Target, recombination protein RecR: MNKGLEKFYELVEAFESLPTIGKKSALRLAYHIVMNDNYCGIKIAHSIENALKNITKCSRCGSMSEHEICEFCLDENRDNEKLCIVQSAKDIFVIEDSNQFDGRYFVIEELDQDVLDSLQRFILNNGVKTILFAITPSIANDAFILFIEDKLKDFDIKFTKIAQGVPTGVSLENVDILSLSKAIQSKVEI

Starting minibinder, 66 residues: QRFRSEFDALVEFIDRLRDGAGSDDDDLDEKISLAINENFPGDDSPDLRRRLARLLRRFYYRRVRQ

Modelled complex:
């Protein structure tokens, strides 16, 4: 810890703790906020506090929401029978930007029995008939898909996954919009 | 119960098997079956086990096709 600038380097360390933020970037961000643009810094601090207080997980699907139930679950114009399973709530935004999906979402970051029970209830409550797995292509995720298919075998569901054109091991947020659109359009039955 | 870590463990096992095997295919089906049983000891679904074994078998041979 550097004497005389302990608070500044505490801020640098806080920024460095974020994914994709290295030491040089953290230093530049901290310096800018402190020395060049205090208003920007105050706005960021308030926005962080407000987001932490108000952003939660939708009780139905696990997506990001400012309320108990998210806008996607409340949208009556969406097709209840189509469900898109994603690994992270942020992937929903990527899929929405493609304009290729008009169903509902369910987020599975970690799968345990509680999440599986919630998924089964969601399927029953909405009358889900098709599931699209919009997850990164990988052997581990293919095993996860097989597991979910097995646990849902007593439901009359058609399972699909995003088609070829999404690089193996690449997060959906890092796939260009045209490639994602084509993968959703040409999804494959599994 | 955390199912994600079990899937990662299966992939890691196959990677070690691919790297360490002196002979191709010898006892592969048996080793895959043991890995599945080790990571899913309470699963009585024969169809799931068969499909997992097929998936892991394809993953094992992928290095040969690259």
């Amino acid at each position: 810890m550097n004497k005389g600038l302990e608070k500044f380097y505490e801020l640098v360390e806080a920024f460095e703790s974020l994914p994709t933020i290295g030491k040089k970037s953290a230093l530049r961000l901290a310096y800018h906020i402190v020395m060049n643009d205090n208003y920007c810094g105050i706005k960021i601090a308030h926005s962080i506090e407000n987001a932490l207080k108000n952003i939660t997980k939708c009780s139905r699907c696990g997506s990001m929401s400012e309320h108990e139930i998210c806008e996607f679950c409340l949208d009556e114009n969406r097709d209840n029978e189509k469900l898109c399973i994603v690994q992270s709530a942020k992937d929903i935004f990527v899929i929405e930007d493609s304009n290729q999906f008009d169903g509902r979402y369910f987020v599975i970051e970690e799968l345990d029995q509680d999440v599986l029970d919630s998924l089964q209830r969601f399927i029953l409550n909405n009358g889900v008939k098709t599931i699209l797995f919009a997850i990164t292509p990988s052997i581990a995720n293919d095993a996860f898909i097989l597991f979910i298919e097995d646990k849902l075998k007593d439901f009359d569901i058609k399972f699909t996954k995003i088609a070829q054109g999404v690089p193996t091991g690449v997060s959906l947020e890092n796939v260009d919009i045209l490639s994602l659109s084509k993968a959703i359009q040409s999804k494959v039955e599994i | 119960q955390r199912f994600r870590s079990e899937f990662d463990a299966l992939v890691e096992f196959i990677d070690r098997l691919r790297d360490g095997a002196g002979s191709d295919d010898d006892d592969l089906d048996e080793k895959i079956s043991l890995a599945i049983n080790e990571n899913f000891p309470g699963d009585d679904s024969p169809d799931l086990r068969r499909r997992l074994a097929r998936l892991l078998r394809r993953f094992y041979y992928r290095r040969v096709r690259q």

The site centred on a largely hydrophobic helical surface of RecR formed by Ile139, Ala140, Ala143, Phe144, Leu146 and Phe147. The binder covered it with Phe7 and Val11 from helix 1, Phe40 from a loop, and Leu48, Leu52, Leu55 and Phe59 from helix 3. At the edges, binder Phe3 made a backbone hydrogen bond with target Leu111, and binder Ser45 hydrogen-bonded to target Asp150. All structures and outcomes described here were computed, not measured.

## Variant 1: L48Q, R62E

With L48Q and R62E, computed binding went down, and the starting design remained the incumbent. Binder Leu48 had rested against target Leu146, Phe147 and Asp150, whereas binder Arg62 had no stable contact. The variant could not be placed reliably. Lost hydrophobic packing at position 48 was a plausible cause, though neither mutation was tested alone.

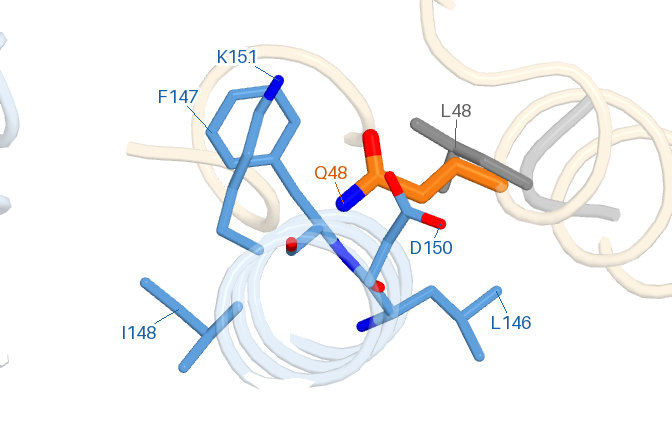
L48Q superimposed on the earlier pose, with the old side chain gray, the new one orange, and target residues including Leu146, Phe147 and Asp150 blue. Each close-up shows one of several predicted models, with close polar atoms joined by dashes; the text counts only contacts that most of the models share.

## Variant 2: S23V

S23V increased predicted affinity and was carried forward. Neither serine nor valine at this binder loop position made steady contact with RecR, so the contacts did not explain the gain.

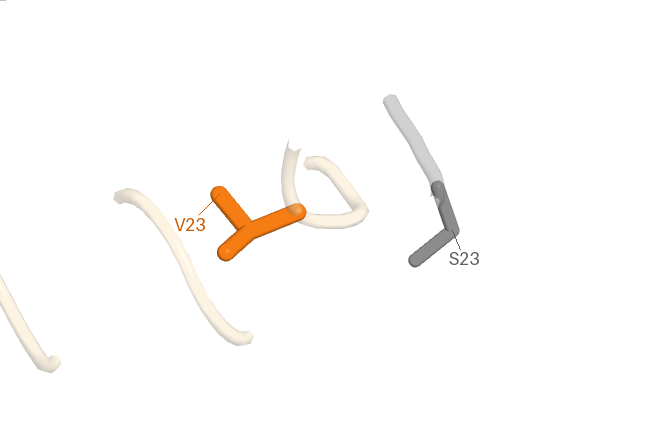
S23V, with the old binder superimposed on the new pose and no target residue near enough to show.

## Variant 3: F7R, L48Y

Combining F7R with L48Y sent computed binding sharply down, and both were discarded. Binder Phe7 had covered target Ala140, Ala143, Phe144 and Phe147, the last also contacted by binder Leu48. No dependable pose emerged. A charge on this nonpolar patch, a bulkier ring at position 48, or both may have disrupted the fit.

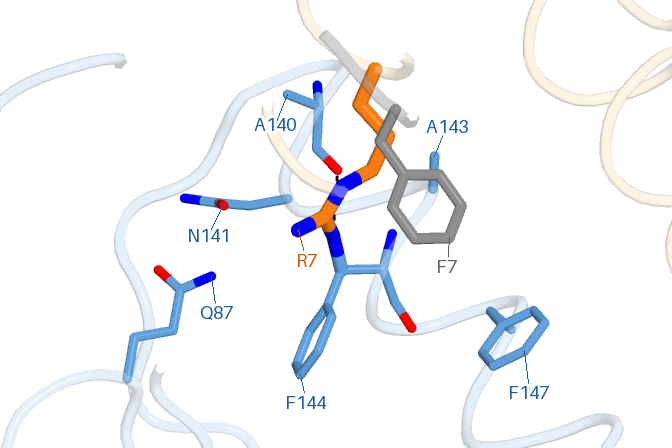
F7R beside target Ala140, Ala143, Phe144 and Phe147.

## Variant 4: R4S, D43Q

The R4S and D43Q pair increased predicted affinity, giving a new incumbent. In binder helix 1, Arg4 had grazed target Glu109, and Ser4 grazed target Leu111 instead. Binder loop residue Asp43 had formed a salt bridge with target Lys151 but lay near target Asp150. Its neutral replacement hydrogen-bonded to that lysine and probably relieved repulsion between the acids, although the serine may also have contributed.

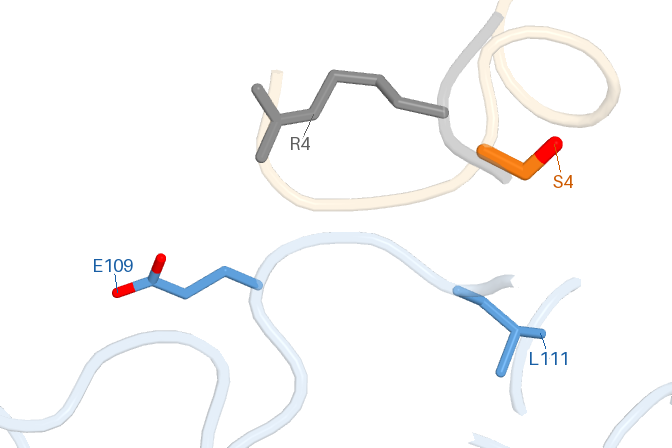
R4S with target Glu109 and Leu111.

## Variant 5: R2L

R2L alone caused a large decrease in predicted affinity and was dropped. Arg2, in the binder's N-terminal loop, had only brushed target Glu110, yet the leucine variant had no reliable pose. So faint a contact hardly explained the loss, though leucine may have been ill suited to the acidic surroundings.

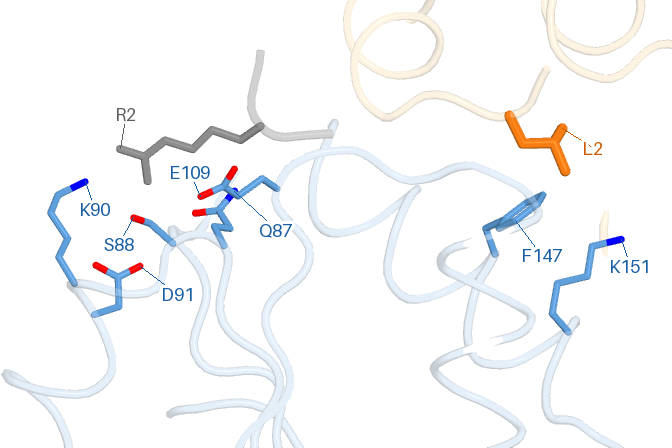
R2L overlaid on the earlier pose, with target residues including Lys90, Asp91 and Glu109.

## Variant 6: R2Q, S45N, R51H

When R2Q, S45N and R51H were combined, computed binding went far down, and the incumbent stood. Besides altering position 2, the mutations replaced binder Ser45, the hydrogen-bond partner of target Asp150, and helix 3 residue Arg51, which had lain against target Leu146 and formed a salt bridge with target Glu149. The new pose was uncertain, and the loss could not be assigned to one mutation.

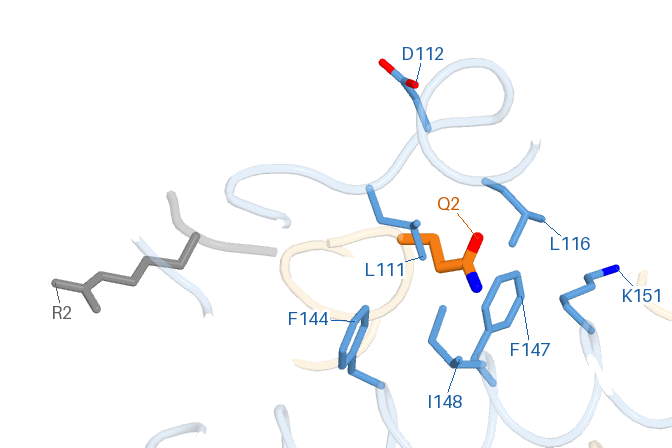
R2Q overlaid on the earlier pose, with target residues including Leu111, Asp112 and Phe147.

## Variant 7: L55N, R63Y

L55N with R63Y decreased predicted affinity steeply, and neither was kept. Binder Leu55 had nestled among target Ile139, Asp142, Ala143 and Leu146, while binder loop residue Arg63 had no lasting contact. The complex became poorly defined, most likely because a small polar amide could not replace leucine's packing, although the tyrosine's effect was not separated.

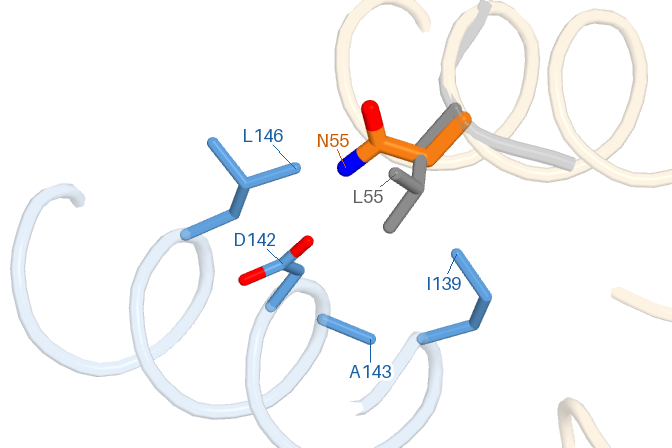
L55N overlaid on the earlier pose, facing target Ile139, Asp142, Ala143 and Leu146.

## Variant 8: R2S, S45K

After R2S and S45K, computed binding went down heavily, leaving the incumbent unchanged. Binder Arg2 had lightly touched target Glu110, and binder Ser45 had bonded to target Asp150. Lysine can pair with aspartate, but no trustworthy pose resulted. Its length may have been unsuitable, or the loss of arginine may have dominated.

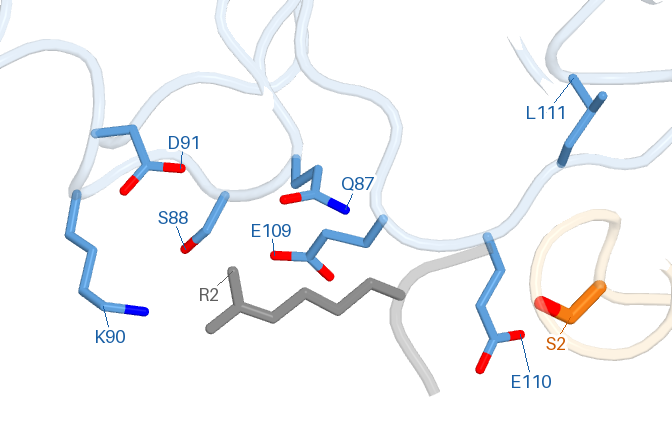
R2S overlaid on the earlier pose, with target residues including Glu109, Glu110 and Leu111.

## Variant 9: R2N, F59R

R2N and F59R together increased predicted affinity, and both entered the incumbent. Binder Asn2 turned a marginal contact with target Glu110 into a hydrogen bond. Target Leu111 also gained a backbone hydrogen bond with binder Ser4 and packing from binder Phe7, suggesting a better-seated N-terminus. Binder Arg59 kept phenylalanine's contact with target Ile139. Each mutation's share of the gain remained unknown.

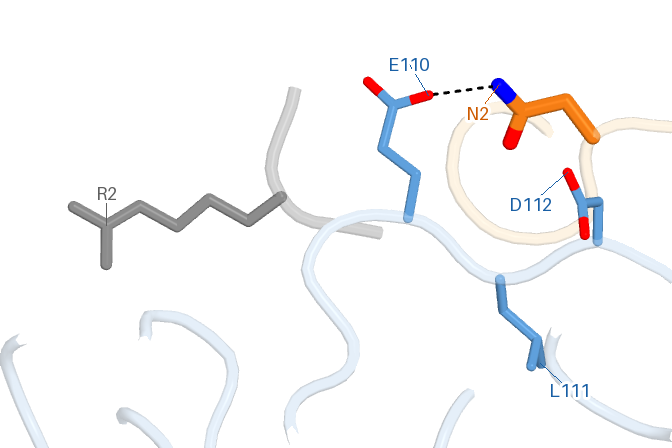
R2N near target Glu110, Leu111 and Asp112, with the old binder superimposed on the new pose.

## Variant 10: N2L

The single mutation N2L drove computed binding far down, so asparagine stayed. Binder Leu2 lay against target Glu110 but could not supply the side-chain hydrogen bond, and new packing between binder Gln43 and target Phe147 did not compensate. The carboxylate apparently favored a polar partner.

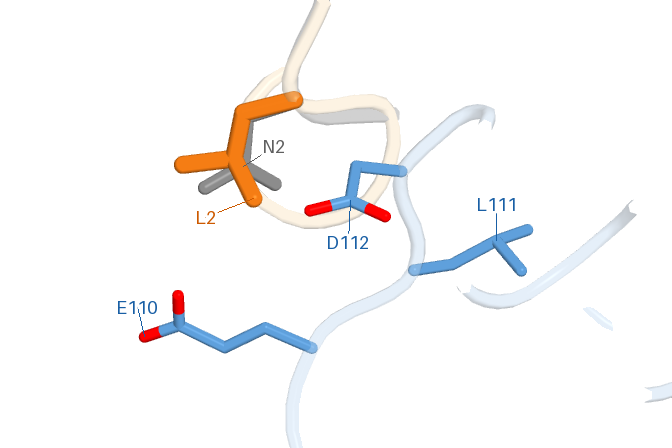
N2L with target Glu110, Leu111 and Asp112.

## Variant 11: S4L, D8E

For S4L with D8E, predicted affinity decreased, and the pair was set aside. Binder Leu4 contacted target Glu110, Leu111 and Phe144 but lacked serine's hydrogen bonds to the Leu111 backbone. Position 8 in helix 1 still only skimmed target Ala140. Binder Asn2 traded its bond to target Glu110 for packing there and a bond to the Leu111 backbone, while binder Phe7 and Phe40 lost contact with target Leu111 and Phe147, respectively. The added bulk may have shifted the binder.

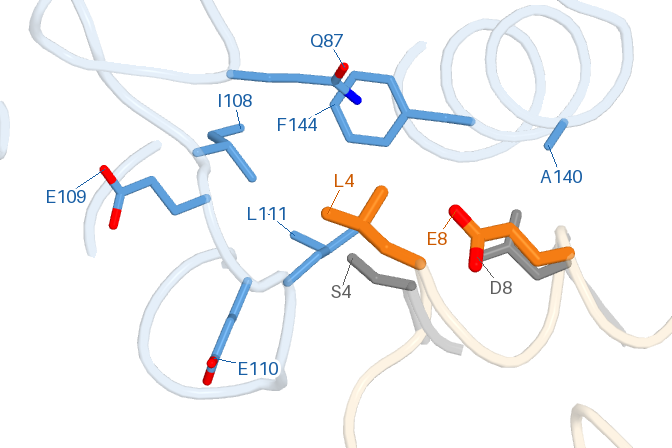
S4L and D8E with target residues including Glu110, Leu111, Ala140 and Phe144.

## Variant 12: D8R, R59Q

With D8R and R59Q, computed binding went up, and this variant became the incumbent. Where binder Asp8 had scarcely reached target Ala140, Arg8 formed a salt bridge with target Glu110. Binder Gln59 preserved the contact with target Ile139. The new charge pair was the likelier contributor, but it was not tested separately.

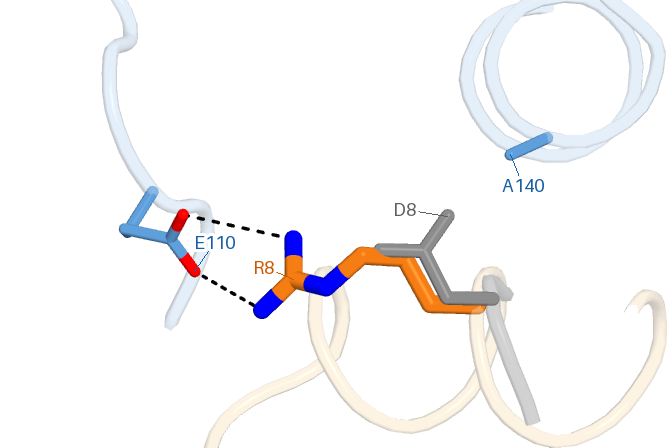
D8R with target Glu110 and Ala140.

## Variant 13: N2K

N2K greatly decreased predicted affinity and was rejected. Binder Lys2 lost the hydrogen bond to target Glu110 and only grazed that residue and Leu111. The backbone-to-backbone bond between binder Ser4 and target Leu111 also disappeared. Asparagine's geometry thus seemed to matter more than a complementary charge.

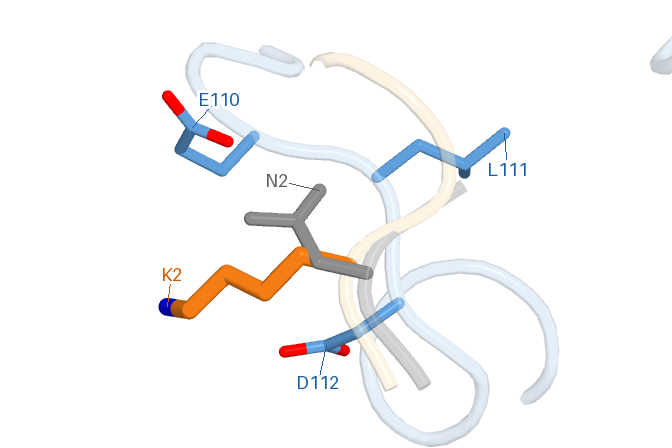
N2K with target Glu110, Leu111 and Asp112.

## Variant 14: V11M, F40Y

V11M plus F40Y brought computed binding down sharply, and the incumbent was retained. Binder Val11 had sat against target Ile139 and Ala140, and binder Phe40 against target Phe147. No convincing pose was found. The longer methionine or the added hydroxyl may have crowded these contacts.

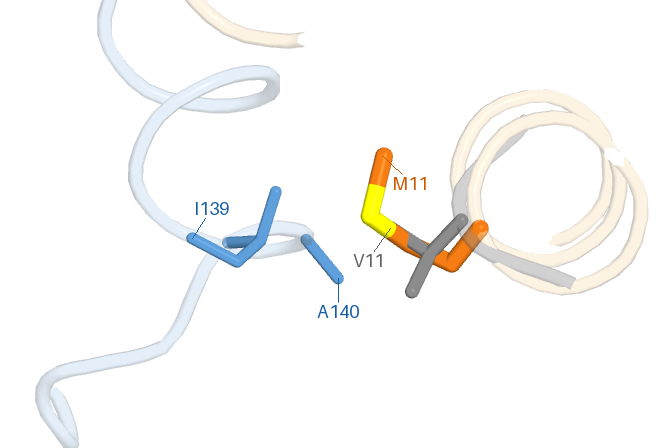
V11M beside target Ile139 and Ala140.

## Variant 15: V11A, R51K, Q59R

V11A, R51K and Q59R jointly increased predicted affinity, and all were kept. Binder Ala11 still met target Ile139 and Ala140, and binder Arg59 still met target Ile139. Binder Lys51 stayed against target Leu146 but lacked the salt bridge to target Glu149. With no contact gained, the reason for the increase was unclear.

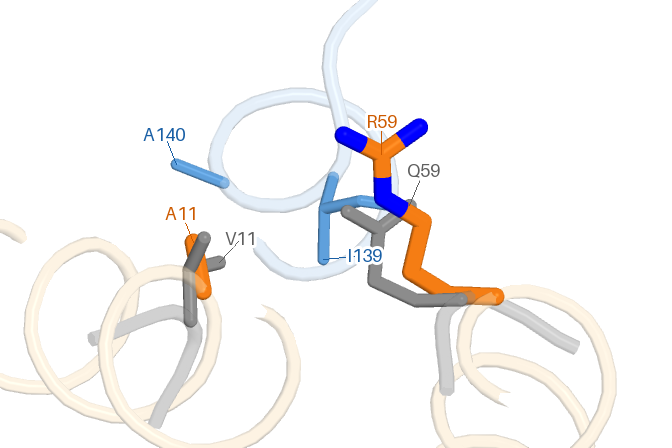
V11A and Q59R with target Ile139 and Ala140.

## Final design and target preferences

Variant 15 was the best overall, with predicted affinity far above that of the starting design and a confidently modelled interface. It carried R2N, R4S, D8R, V11A, S23V, D43Q, R51K and F59R.

Final sequence: QNFSSEFRALAEFIDRLRDGAGVDDDDLDEKISLAINENFPGQDSPDLRRKLARLLRRRYYRRVRQ

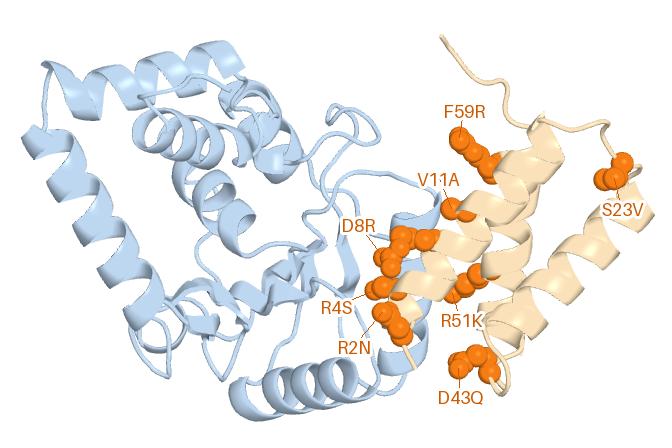
The final complex, with RecR pale blue, the binder pale orange, and side chains that differ from the start as orange spheres.

The predictions favored a hydrophobic core of binder Phe3, Phe7, Phe40, Leu48, Leu52 and Leu55 over target Leu111 and the helical surface from Ile139 to Phe147. Beside this core, binder position 11 suited a small side chain, while position 59 accepted phenylalanine, arginine or glutamine.

At the rim, they favored specific polar partners: binder Asn2 and Arg8 for target Glu110, binder Ser4 for the target Leu111 backbone, binder Ser45 for target Asp150, and neutral binder Gln43 for target Lys151.

The clearest residues to avoid were leucine and lysine at binder position 2, each tested alone. Combined mutations also argued, less directly, against polar or charged replacements in the core and larger side chains at binder positions 4, 11 and 45.